Designing an antibody Fv against a DUF6504 protein

Target, a DUF6504 domain-containing protein from a Bacillota bacterium: MSKRYQEPIELKLSGNRKPEAFVWRGRNYKIKDVIRHWTVNGDWWQKESRRLHAIVTAKRWSEYGQYEIVYEAKRRQWYLYRVYD

Starting Fv: VH: EVQLQESGPSLVKPSQTLSLTCSVTGDLFFRVEWSWIRKFPGNKLEYMGYILFDGSTDYHPSLKSRISITRDTSKNQHYLQLSSVTTEDTATYYCANLSIFYWGEGTLVTVSA VL: DIVLTQSPATLSVTPGDSVSLSCRASQSVDRYLHWYQQKSHESPRLLIKYASTRASGIPSRFSGSGSGTDFTLSINSVETEDFGMYFCQQQDNWLVTFGGGTKLEIK

The two are predicted to dock like this:
């Protein structure tokens, strides 16, 4: 089961500038693992940009979840794309 | 930690190819894009182009005939080559990861006979 | 290309003054406008991202506003370490462009 989104997120970096968390709707989700990633090329006739999809496990307090986050190269922006669970 | 450091010759003669290396440290998420940007005398900044996570590139139209950006993922390095340089290519060259708003320290390249 | 026009080119102020720097885009860039400070012999330092969000570690005297085509960077009570160059940058598409800069200097 999953729910789809297209909402911007902010990647938070640790003091050593590694991705530590993402912020979605004002809430901090600590990234534990990157499960997998893949690329999707944009269609020129639709002005779509190249995208990198990643499924991460992330934690908010005691809640674990799987989140699909997407980097859109055109705007250099990370988005929340899908929540599993 | 993510660190970006430019290296290469500081002096290049006209008509030669300018070649710079950007060394990168960090995890996979920081490797989504690598940009080259230059700052001319007089403080004008120009975005030159990037290489993305899939190896694809886009270049500023004014440079497209002379520029090449490549990478070696095993060495975590990106390379800028700018051919047929003139004195107008004298600038401070930066590599950057603009997805996290991070810039290298920059390296001044002077094109002079 | 999206042209960013910054004004004024130079601001001469006394520490303690409050100032506003303008950046105007030739077409809408929505909120995808960022502000940088660059001091002599240093790399650009991000101040404000996405028009109004302060970057980590940036003092609260810096603030940004605007959307679309008109953007403002405000510095309340300028401090001596604030003198230098300020650039706006857009990333509404892959081809990034920069403003010509505003030099903030001591009067």
């Amino acid at each position: 089961m999953s729910k789809r989104y297209q909402e911007p997120i902010e990647l938070k970096l640790s003091g050593n500038r590694k991705p530590e968390a993402f912020v979605w709707r004002g809430r901090n989700y600590k990234i534990k693992d990157v499960i997998r990633h893949w690329t999707v090329n944009g269609d020129w006739w639709q002005k779509e940009s190249r995208r990198l999809h990643a499924i991460v496990t992330a934690k908010r307090w005691s809640e674990y979840g799987q989140y699909e986050i997407v980097y859109e190269a055109k705007r250099r922006q990370w988005y929340l794309y899908r929540v599993y669970d | 930690e993510v660190q970006l450091q430019e290296s290469g010759p500081s002096l290049v003669k006209p008509s030669q190819t300018l070649s710079l290396t950007c060394s990168v440290t960090g995890d996979l998420f920081f490797r989504v894009e690598w940009s080259w940007i230059r700052k001319f005398p007089g403080n004008k900044l120009e975005y030159m182009g990037y290489i993305l996570f899939d190896g694809s590139t886009d270049y500023h139209p004014s440079l497209k005939s002379r520029i090449s950006i490549t990478r070696d993922t095993s060495k975590n390095q990106h390379y800028l080559q700018l051919s047929s340089v003139t004195t107008e290519d004298t600038a401070t060259y930066y590599c950057a990861n603009l997805s996290i708003f991070y810039w290298g320290e920059g390296t001044l390249v002077t094109v002079s006979a | 290309d999206i042209v960013l026009t910054q004004s004024p080119a130079t601001l001469s102020v006394t520490p303690g003054d409050s100032v506003s720097l303008s950046c105007r885009a030739s077409q809408s860039v929505d909120r995808y406008l960022h502000w940088y400070q660059q001091k002599s012999h240093e790399s650009p330092r991000l101040l404000i991202k996405y028009a109004s969000t302060r970057a980590s570690g940036i003092p609260s005297r810096f603030s940004g506003s605007g959307s679309g085509t008109d953007f403002t960077l405000s510095i309340n009570s300028v401090e001596t370490e604030d003198f230098g160059m300020y650039f706006c940058q857009q990333q509404d598409n892959w081809l990034v462009t920069f403003g010509g800069g505003t030099k903030l200097e001591i009067k």

The site has a hydrophobic patch around target Pro19, Val34, Ala54 and Trp78, initially covered by the heavy chain's first loop. Other loops meet basic target residues, including Arg50, Lys74, Arg75 and Arg76. All structures and outcomes here are computed, so read every binding effect as a prediction.

Fv residues are marked heavy or light and numbered sequentially along each chain. Each round changes the template, the best design so far.

1. True or false: heavy Leu28Gln with Val32Ser alters binding very little. Prediction: false; binding deteriorates. In the template, heavy Leu28 rests against target His37, and heavy Val32 against target Tyr71 and Trp78. The variant cannot be placed reliably, but polar replacements may suit those rings less well. Neither is kept.

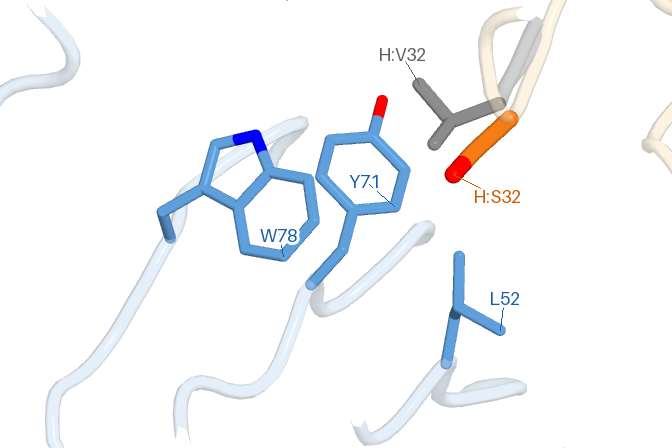
Heavy Val32Ser overlaid on the template pose near target Leu52, Tyr71 and Trp78, with the old side chain gray, the new orange and target residues blue. Dashes in these pictures mark polar contacts in a single prediction; the text counts only contacts that most of the models share.

2. Suppose heavy Phe30Thr and Glu33Asp are present. Is this a poorer binder? Prediction: yes, and the template stands. Heavy Phe30 covers target Leu13 and Arg17 through Pro19, while heavy Glu33 forms a salt bridge with target Arg76. No dependable pose emerges; perhaps the shorter aspartate cannot reach the arginine.

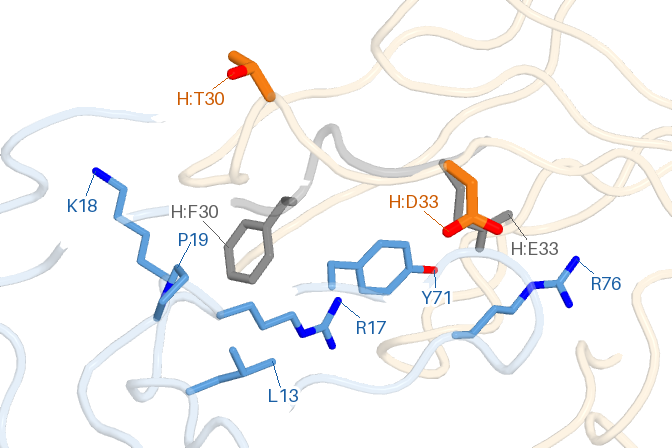
Heavy Phe30Thr and Glu33Asp overlaid on the template pose near target Leu13, Pro19 and Arg76.

3. Would you expect heavy Leu28Phe and Ile100His to destabilise the complex? Prediction: no, it is likely much more stable, and both enter the template. Heavy Ile100 contacts only target Leu13. Histidine keeps that contact, lies against target Leu11, and hydrogen-bonds to the Leu11 backbone and target Trp78. Heavy Ser99 also gains a hydrogen bond to target Tyr71. Heavy residue 28 leaves target His37 without finding a steady partner, so histidine's polar ring is the likelier contributor, though neither change is tested alone.

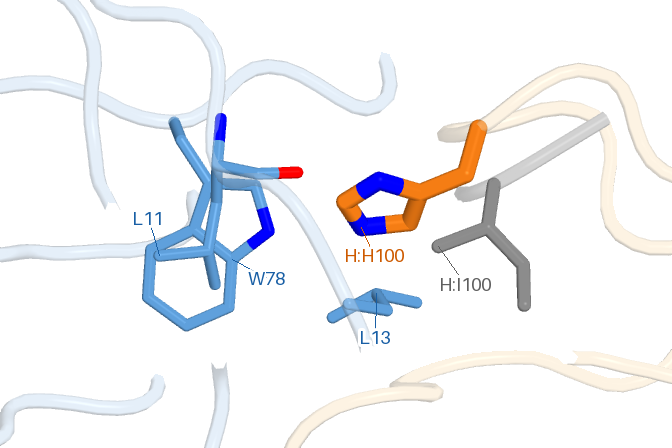
Heavy Ile100His beside target Leu11, Leu13 and Trp78.

4. True or false: with heavy Asp27Arg and Phe29Tyr, the Fv binds less tightly than the template. Prediction: true, far less tightly, so both are dropped. Heavy Asp27 grazes target Asn16, Arg17 and Lys18, and heavy Phe29 now sits against target His37. The variant's placement is uncertain, but arginine could repel the basic loop, and tyrosine adds a hydroxyl that may be hard to accommodate.

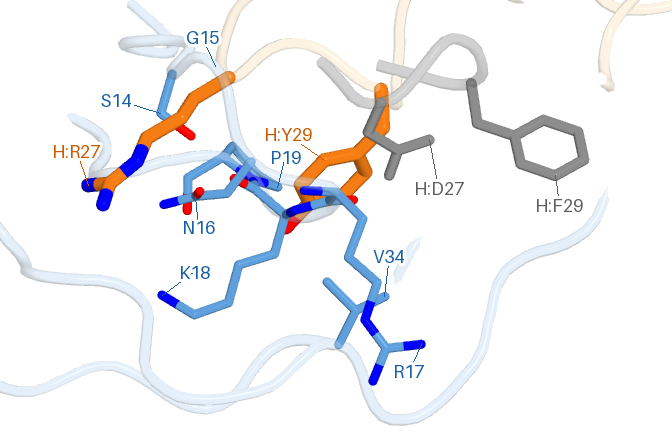
Heavy Asp27Arg and Phe29Tyr overlaid on the template pose near target Arg17, Lys18, Pro19 and Val34.

5. True or false: heavy Tyr50Trp with light Asp92Tyr, Asn93Asp and Trp94Ser alters binding very little. Prediction: false; binding improves, and all four carry forward. Heavy Trp50 retains contact with target Arg76 and extends to Ala73. Light residue 92 trades its salt bridge to target Arg75 for packing, and light Asp93 settles against target Lys74. Backbone hydrogen bonds from light 92 and 94 to target Arg75 and Arg76 persist. Broader coverage of this basic stretch may explain the gain.

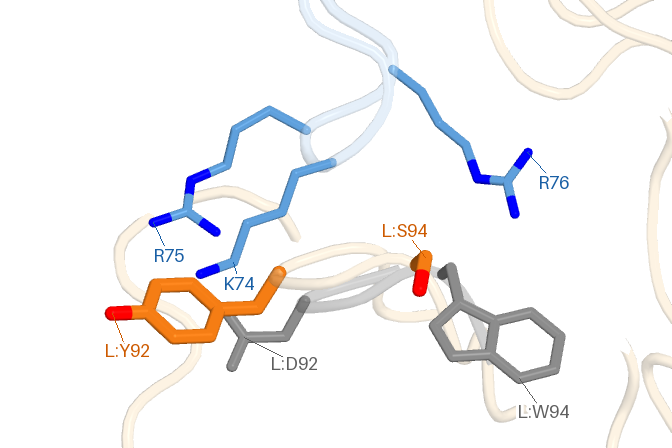
Light Trp94Ser and Asp92Tyr beside target Lys74, Arg75 and Arg76.

6. Suppose heavy Phe30Leu and Phe53Ser accompany light Tyr32Phe and Tyr92Asn. Is the binder poorer? Prediction: yes, much poorer, and none is kept. Heavy Phe30 by now occupies the hydrophobic patch, where leucine reaches only target Val34. Heavy Phe53 spans target Thr39, Arg50, Arg51, Leu52 and Tyr71, whereas serine just brushes Leu52. Light Phe32 lacks the hydroxyl that bonds to target Tyr79, and light Asn92 hydrogen-bonds to target Arg75 without the ring's packing. Lost aromatic surface is a plausible cause.

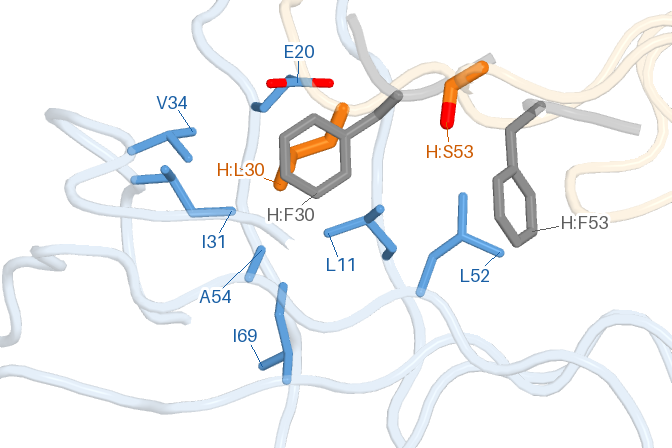
Heavy Phe30Leu and Phe53Ser beside target Val34, Leu52 and Ala54.

7. Would you expect heavy Asp54Asn and light Asp30Gly to destabilise the complex? Prediction: yes, severely, so the template stays. Heavy Asp54 pairs with target Arg50, while light Asp30 has no lasting target contact. The variant finds no reliable pose, and neutralising that salt bridge is the more obvious suspect.

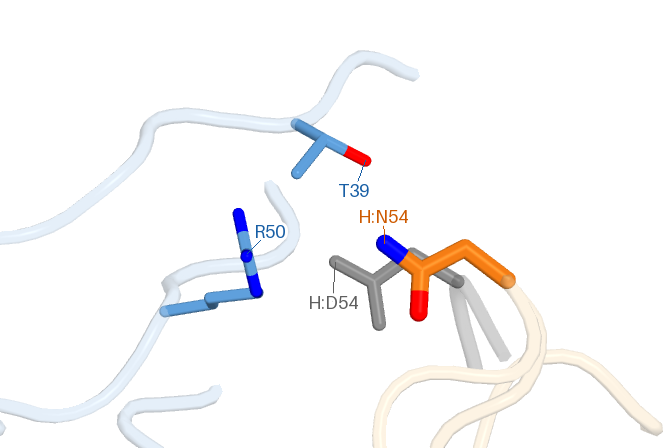
Heavy Asp54Asn overlaid on the template pose near target Thr39 and Arg50.

8. True or false: heavy Phe28Tyr, Ser56Glu and Ser99Tyr with light Tyr50Leu weaken binding. Prediction: true, greatly, and all are discarded. Heavy Phe28 only skims the target, but heavy Ser56, heavy Ser99 and light Tyr50 hydrogen-bond to target Arg50, Tyr71 and Gln77 respectively. The new contacts are uncertain; those bonds may break, and tyrosine may crowd heavy position 99.

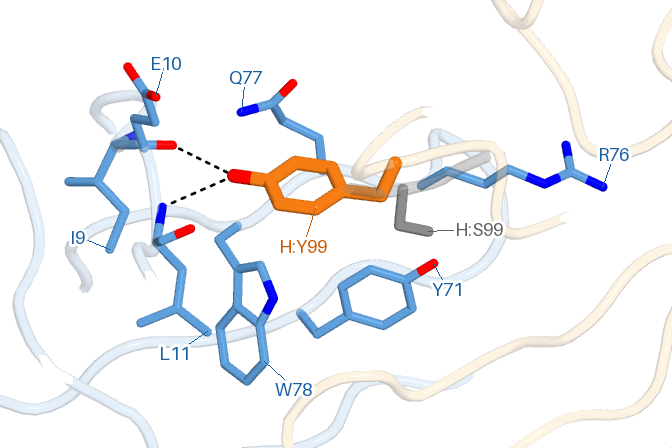
Heavy Ser99Tyr beside target Tyr71, Arg76, Gln77 and Trp78.

9. True or false: heavy Phe30Ser with Asp54Asn makes little difference to binding. Prediction: false; binding deteriorates sharply, and the pair is rejected. The changes remove a ring from the hydrophobic patch and the charge facing target Arg50. Without a trustworthy pose their effects cannot be separated, though heavy Asp54Asn also features in round 7's loss.

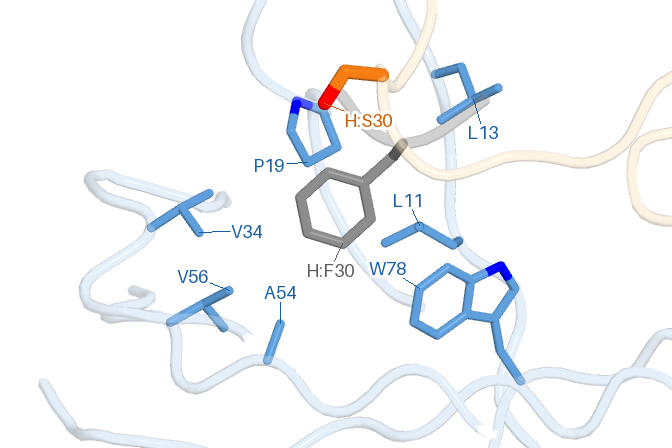
Heavy Phe30Ser overlaid on the template pose near target Pro19, Val34, Ala54 and Trp78.

10. Suppose heavy Asp54Gln and Leu98Asp are present. Is this a poorer binder? Prediction: yes, far poorer, so neither stays. Heavy Gln54 exchanges the target Arg50 bridge for hydrogen bonds to target Thr39 and Asn41, while heavy Asp58 picks up that arginine. Heavy Asp98 bridges to target Arg76, which leucine only grazes. However, heavy Glu33 loses its own bridge, and heavy Ser99 and His100 lose hydrogen bonds to target Tyr71 and Trp78. The added acid may disrupt an existing network.

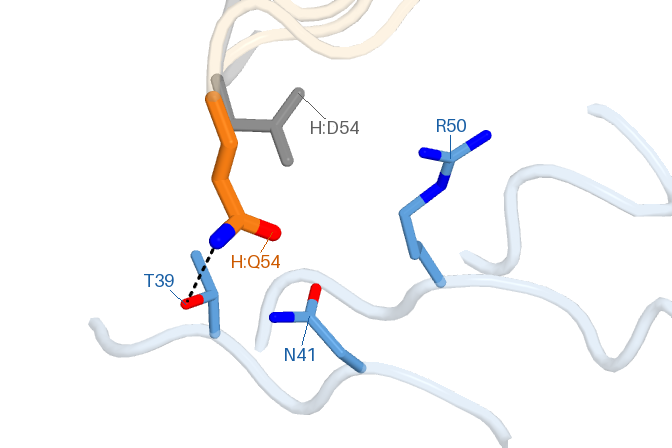
Heavy Asp54Gln beside target Thr39, Asn41 and Arg50.

11. Would you expect heavy Glu33Lys with light Tyr32Leu, Tyr50Phe and Tyr92Val to destabilise the complex? Prediction: yes, strongly, and the template holds. The three light tyrosines collectively engage target Arg75, Gln77 and Tyr79. The variant has no convincing placement, but lysine would turn the attraction to target Arg76 into repulsion, probably compounding the loss of the tyrosines.

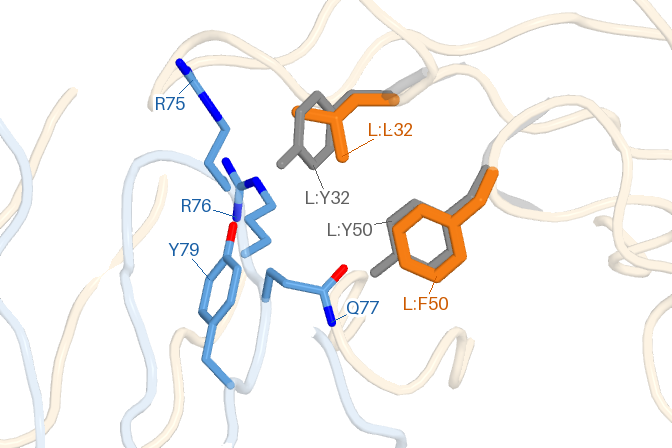
Light Tyr32Leu and Tyr50Phe overlaid on the template pose near target Arg75, Gln77 and Tyr79.

12. True or false: the variant with heavy Glu33Met and His100Leu binds less tightly. Prediction: true, by a wide margin, and it is set aside. Methionine cannot form the salt bridge to target Arg76. Leucine still touches target Leu11 but loses histidine's hydrogen bonds. The pose shifts, and heavy Phe30 slips off target Ala54 and Trp78, suggesting that these polar links help position the Fv.

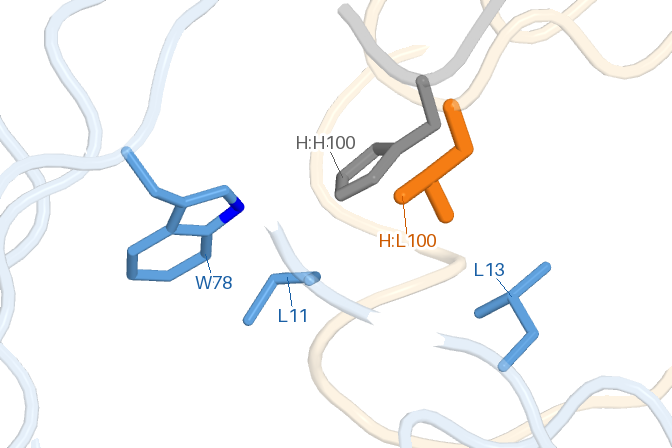
Heavy His100Leu beside target Leu11, Leu13 and Trp78.

13. True or false: heavy Phe30Ser with Trp34Leu alters binding very little. Prediction: false; binding improves, and both join the template. Heavy Ser30 gives up the hydrophobic patch and merely brushes target Leu13, while heavy residue 34 has no steady target contact in either form. Heavy Asp27 gains packing with target Lys18, and heavy Phe28 with target His37 and Leu52, although light Tyr50 loses its bond to target Gln77. The first heavy loop may have resettled favorably. This also points toward heavy Asp54Asn as the problem in round 9.

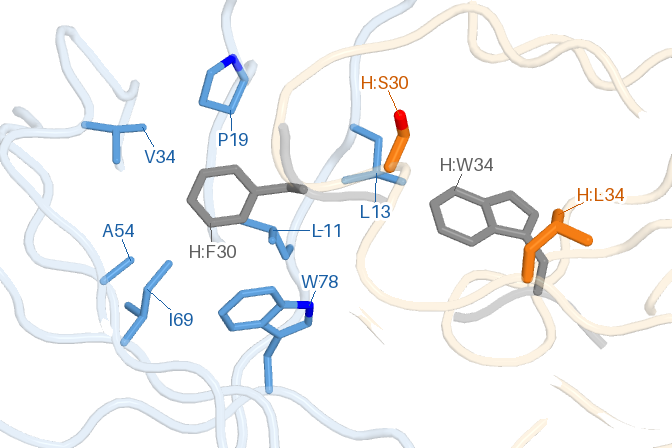
Heavy Phe30Ser and Trp34Leu with target Leu13, Pro19, Val34 and Trp78.

14. Suppose heavy Glu33Lys and light Tyr50Leu are present. Does the binder become poorer? Prediction: yes, much poorer, and both are dropped. Light Tyr50 now makes only glancing contact, whereas heavy Glu33 still bridges to target Arg76. Charge reversal is the likelier cause, though the variant's pose is unresolved.

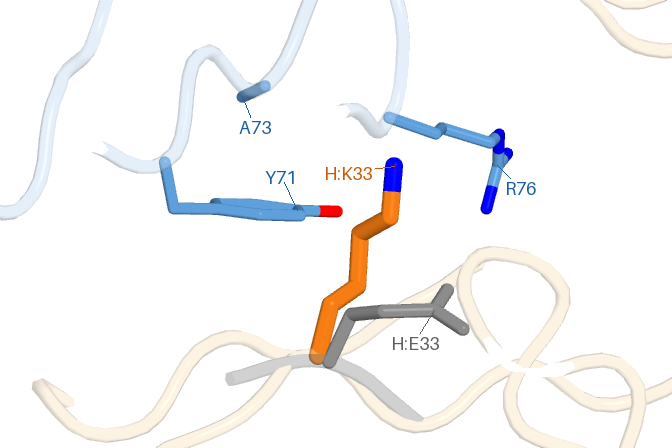
Heavy Glu33Lys overlaid on the template pose near target Tyr71, Ala73 and Arg76.

15. Would you expect heavy Asp54Glu and light Ser94Glu to destabilise the complex? Prediction: no, stability likely stays about the same, and the template is retained. Heavy Glu54 loses the bridge to target Arg50, but light Glu94 and heavy Asp58 both form one. Light Glu94 also meets target Lys74 and keeps the backbone bond to target Arg76. Gains and losses appear to cancel.

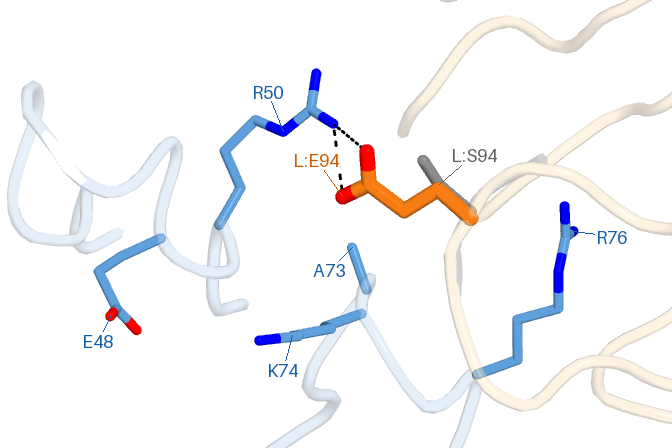
Light Ser94Glu beside target Arg50, Lys74 and Arg76.

16. True or false: heavy Ser30Ile with Leu52Thr weakens binding. Prediction: true, greatly, so neither is adopted. Isoleucine makes fuller contact with target Leu13, but the shorter, polar threonine scarcely reaches target Ala73, where leucine rests. Heavy Phe28, Val32 and Ser56 also lose interactions with target Leu52, Trp78 and Arg50 respectively, which probably outweighs the gain.

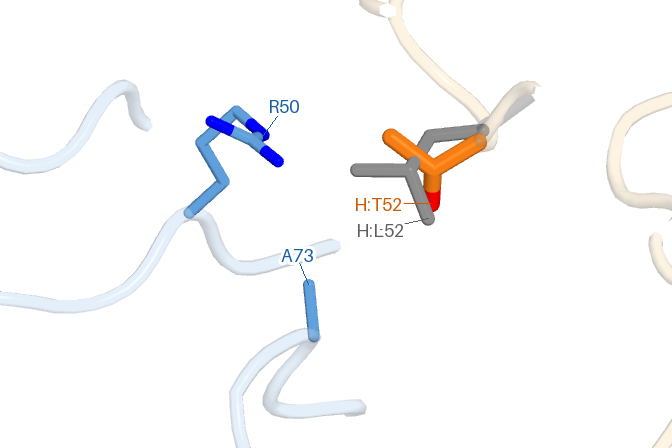
Heavy Leu52Thr beside target Arg50 and Ala73.

The best design is the round 13 template, predicted to bind far better than the start. It carries heavy Leu28Phe, Phe30Ser, Trp34Leu, Tyr50Trp and Ile100His, with light Asp92Tyr, Asn93Asp and Trp94Ser.

Final Fv: VH: EVQLQESGPSLVKPSQTLSLTCSVTGDFFSRVELSWIRKFPGNKLEYMGWILFDGSTDYHPSLKSRISITRDTSKNQHYLQLSSVTTEDTATYYCANLSHFYWGEGTLVTVSA VL: DIVLTQSPATLSVTPGDSVSLSCRASQSVDRYLHWYQQKSHESPRLLIKYASTRASGIPSRFSGSGSGTDFTLSINSVETEDFGMYFCQQQYDSLVTFGGGTKLEIK

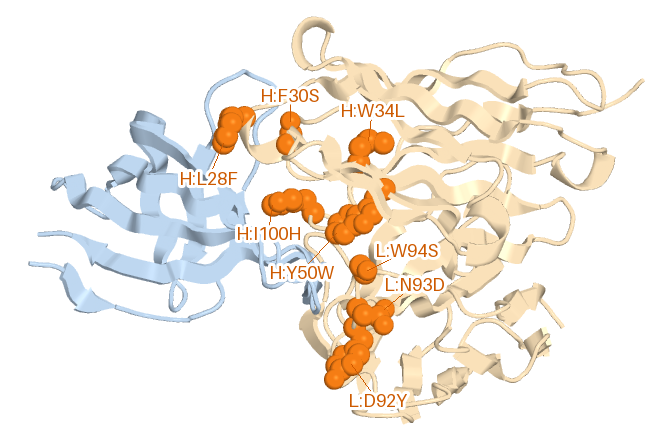
The final complex, with the target pale blue, the Fv pale orange and changed side chains as orange spheres.

Although changes are only tested in groups, the predictions favor aromatic anchors: heavy Phe29 in the hydrophobic patch, heavy Phe53 across target Arg50 to Leu52 and Tyr71, and heavy Trp50 and light Tyr92 against target Arg76 and Arg75 respectively. Nonpolar heavy Phe28, Val32 and Leu52 extend that packing, while heavy 30 can be small, at least alongside heavy Leu34.

They also favor well-placed polar partners: heavy Glu33 for target Arg76, an acid such as heavy Asp54 for target Arg50, small heavy Ser99 for target Tyr71, and heavy His100 for the target Leu11 backbone and Trp78. They argue against positive charge at heavy 27 or 33, neutral amides at heavy 54, shrinking heavy 52 or 53, and a competing acid at heavy 98.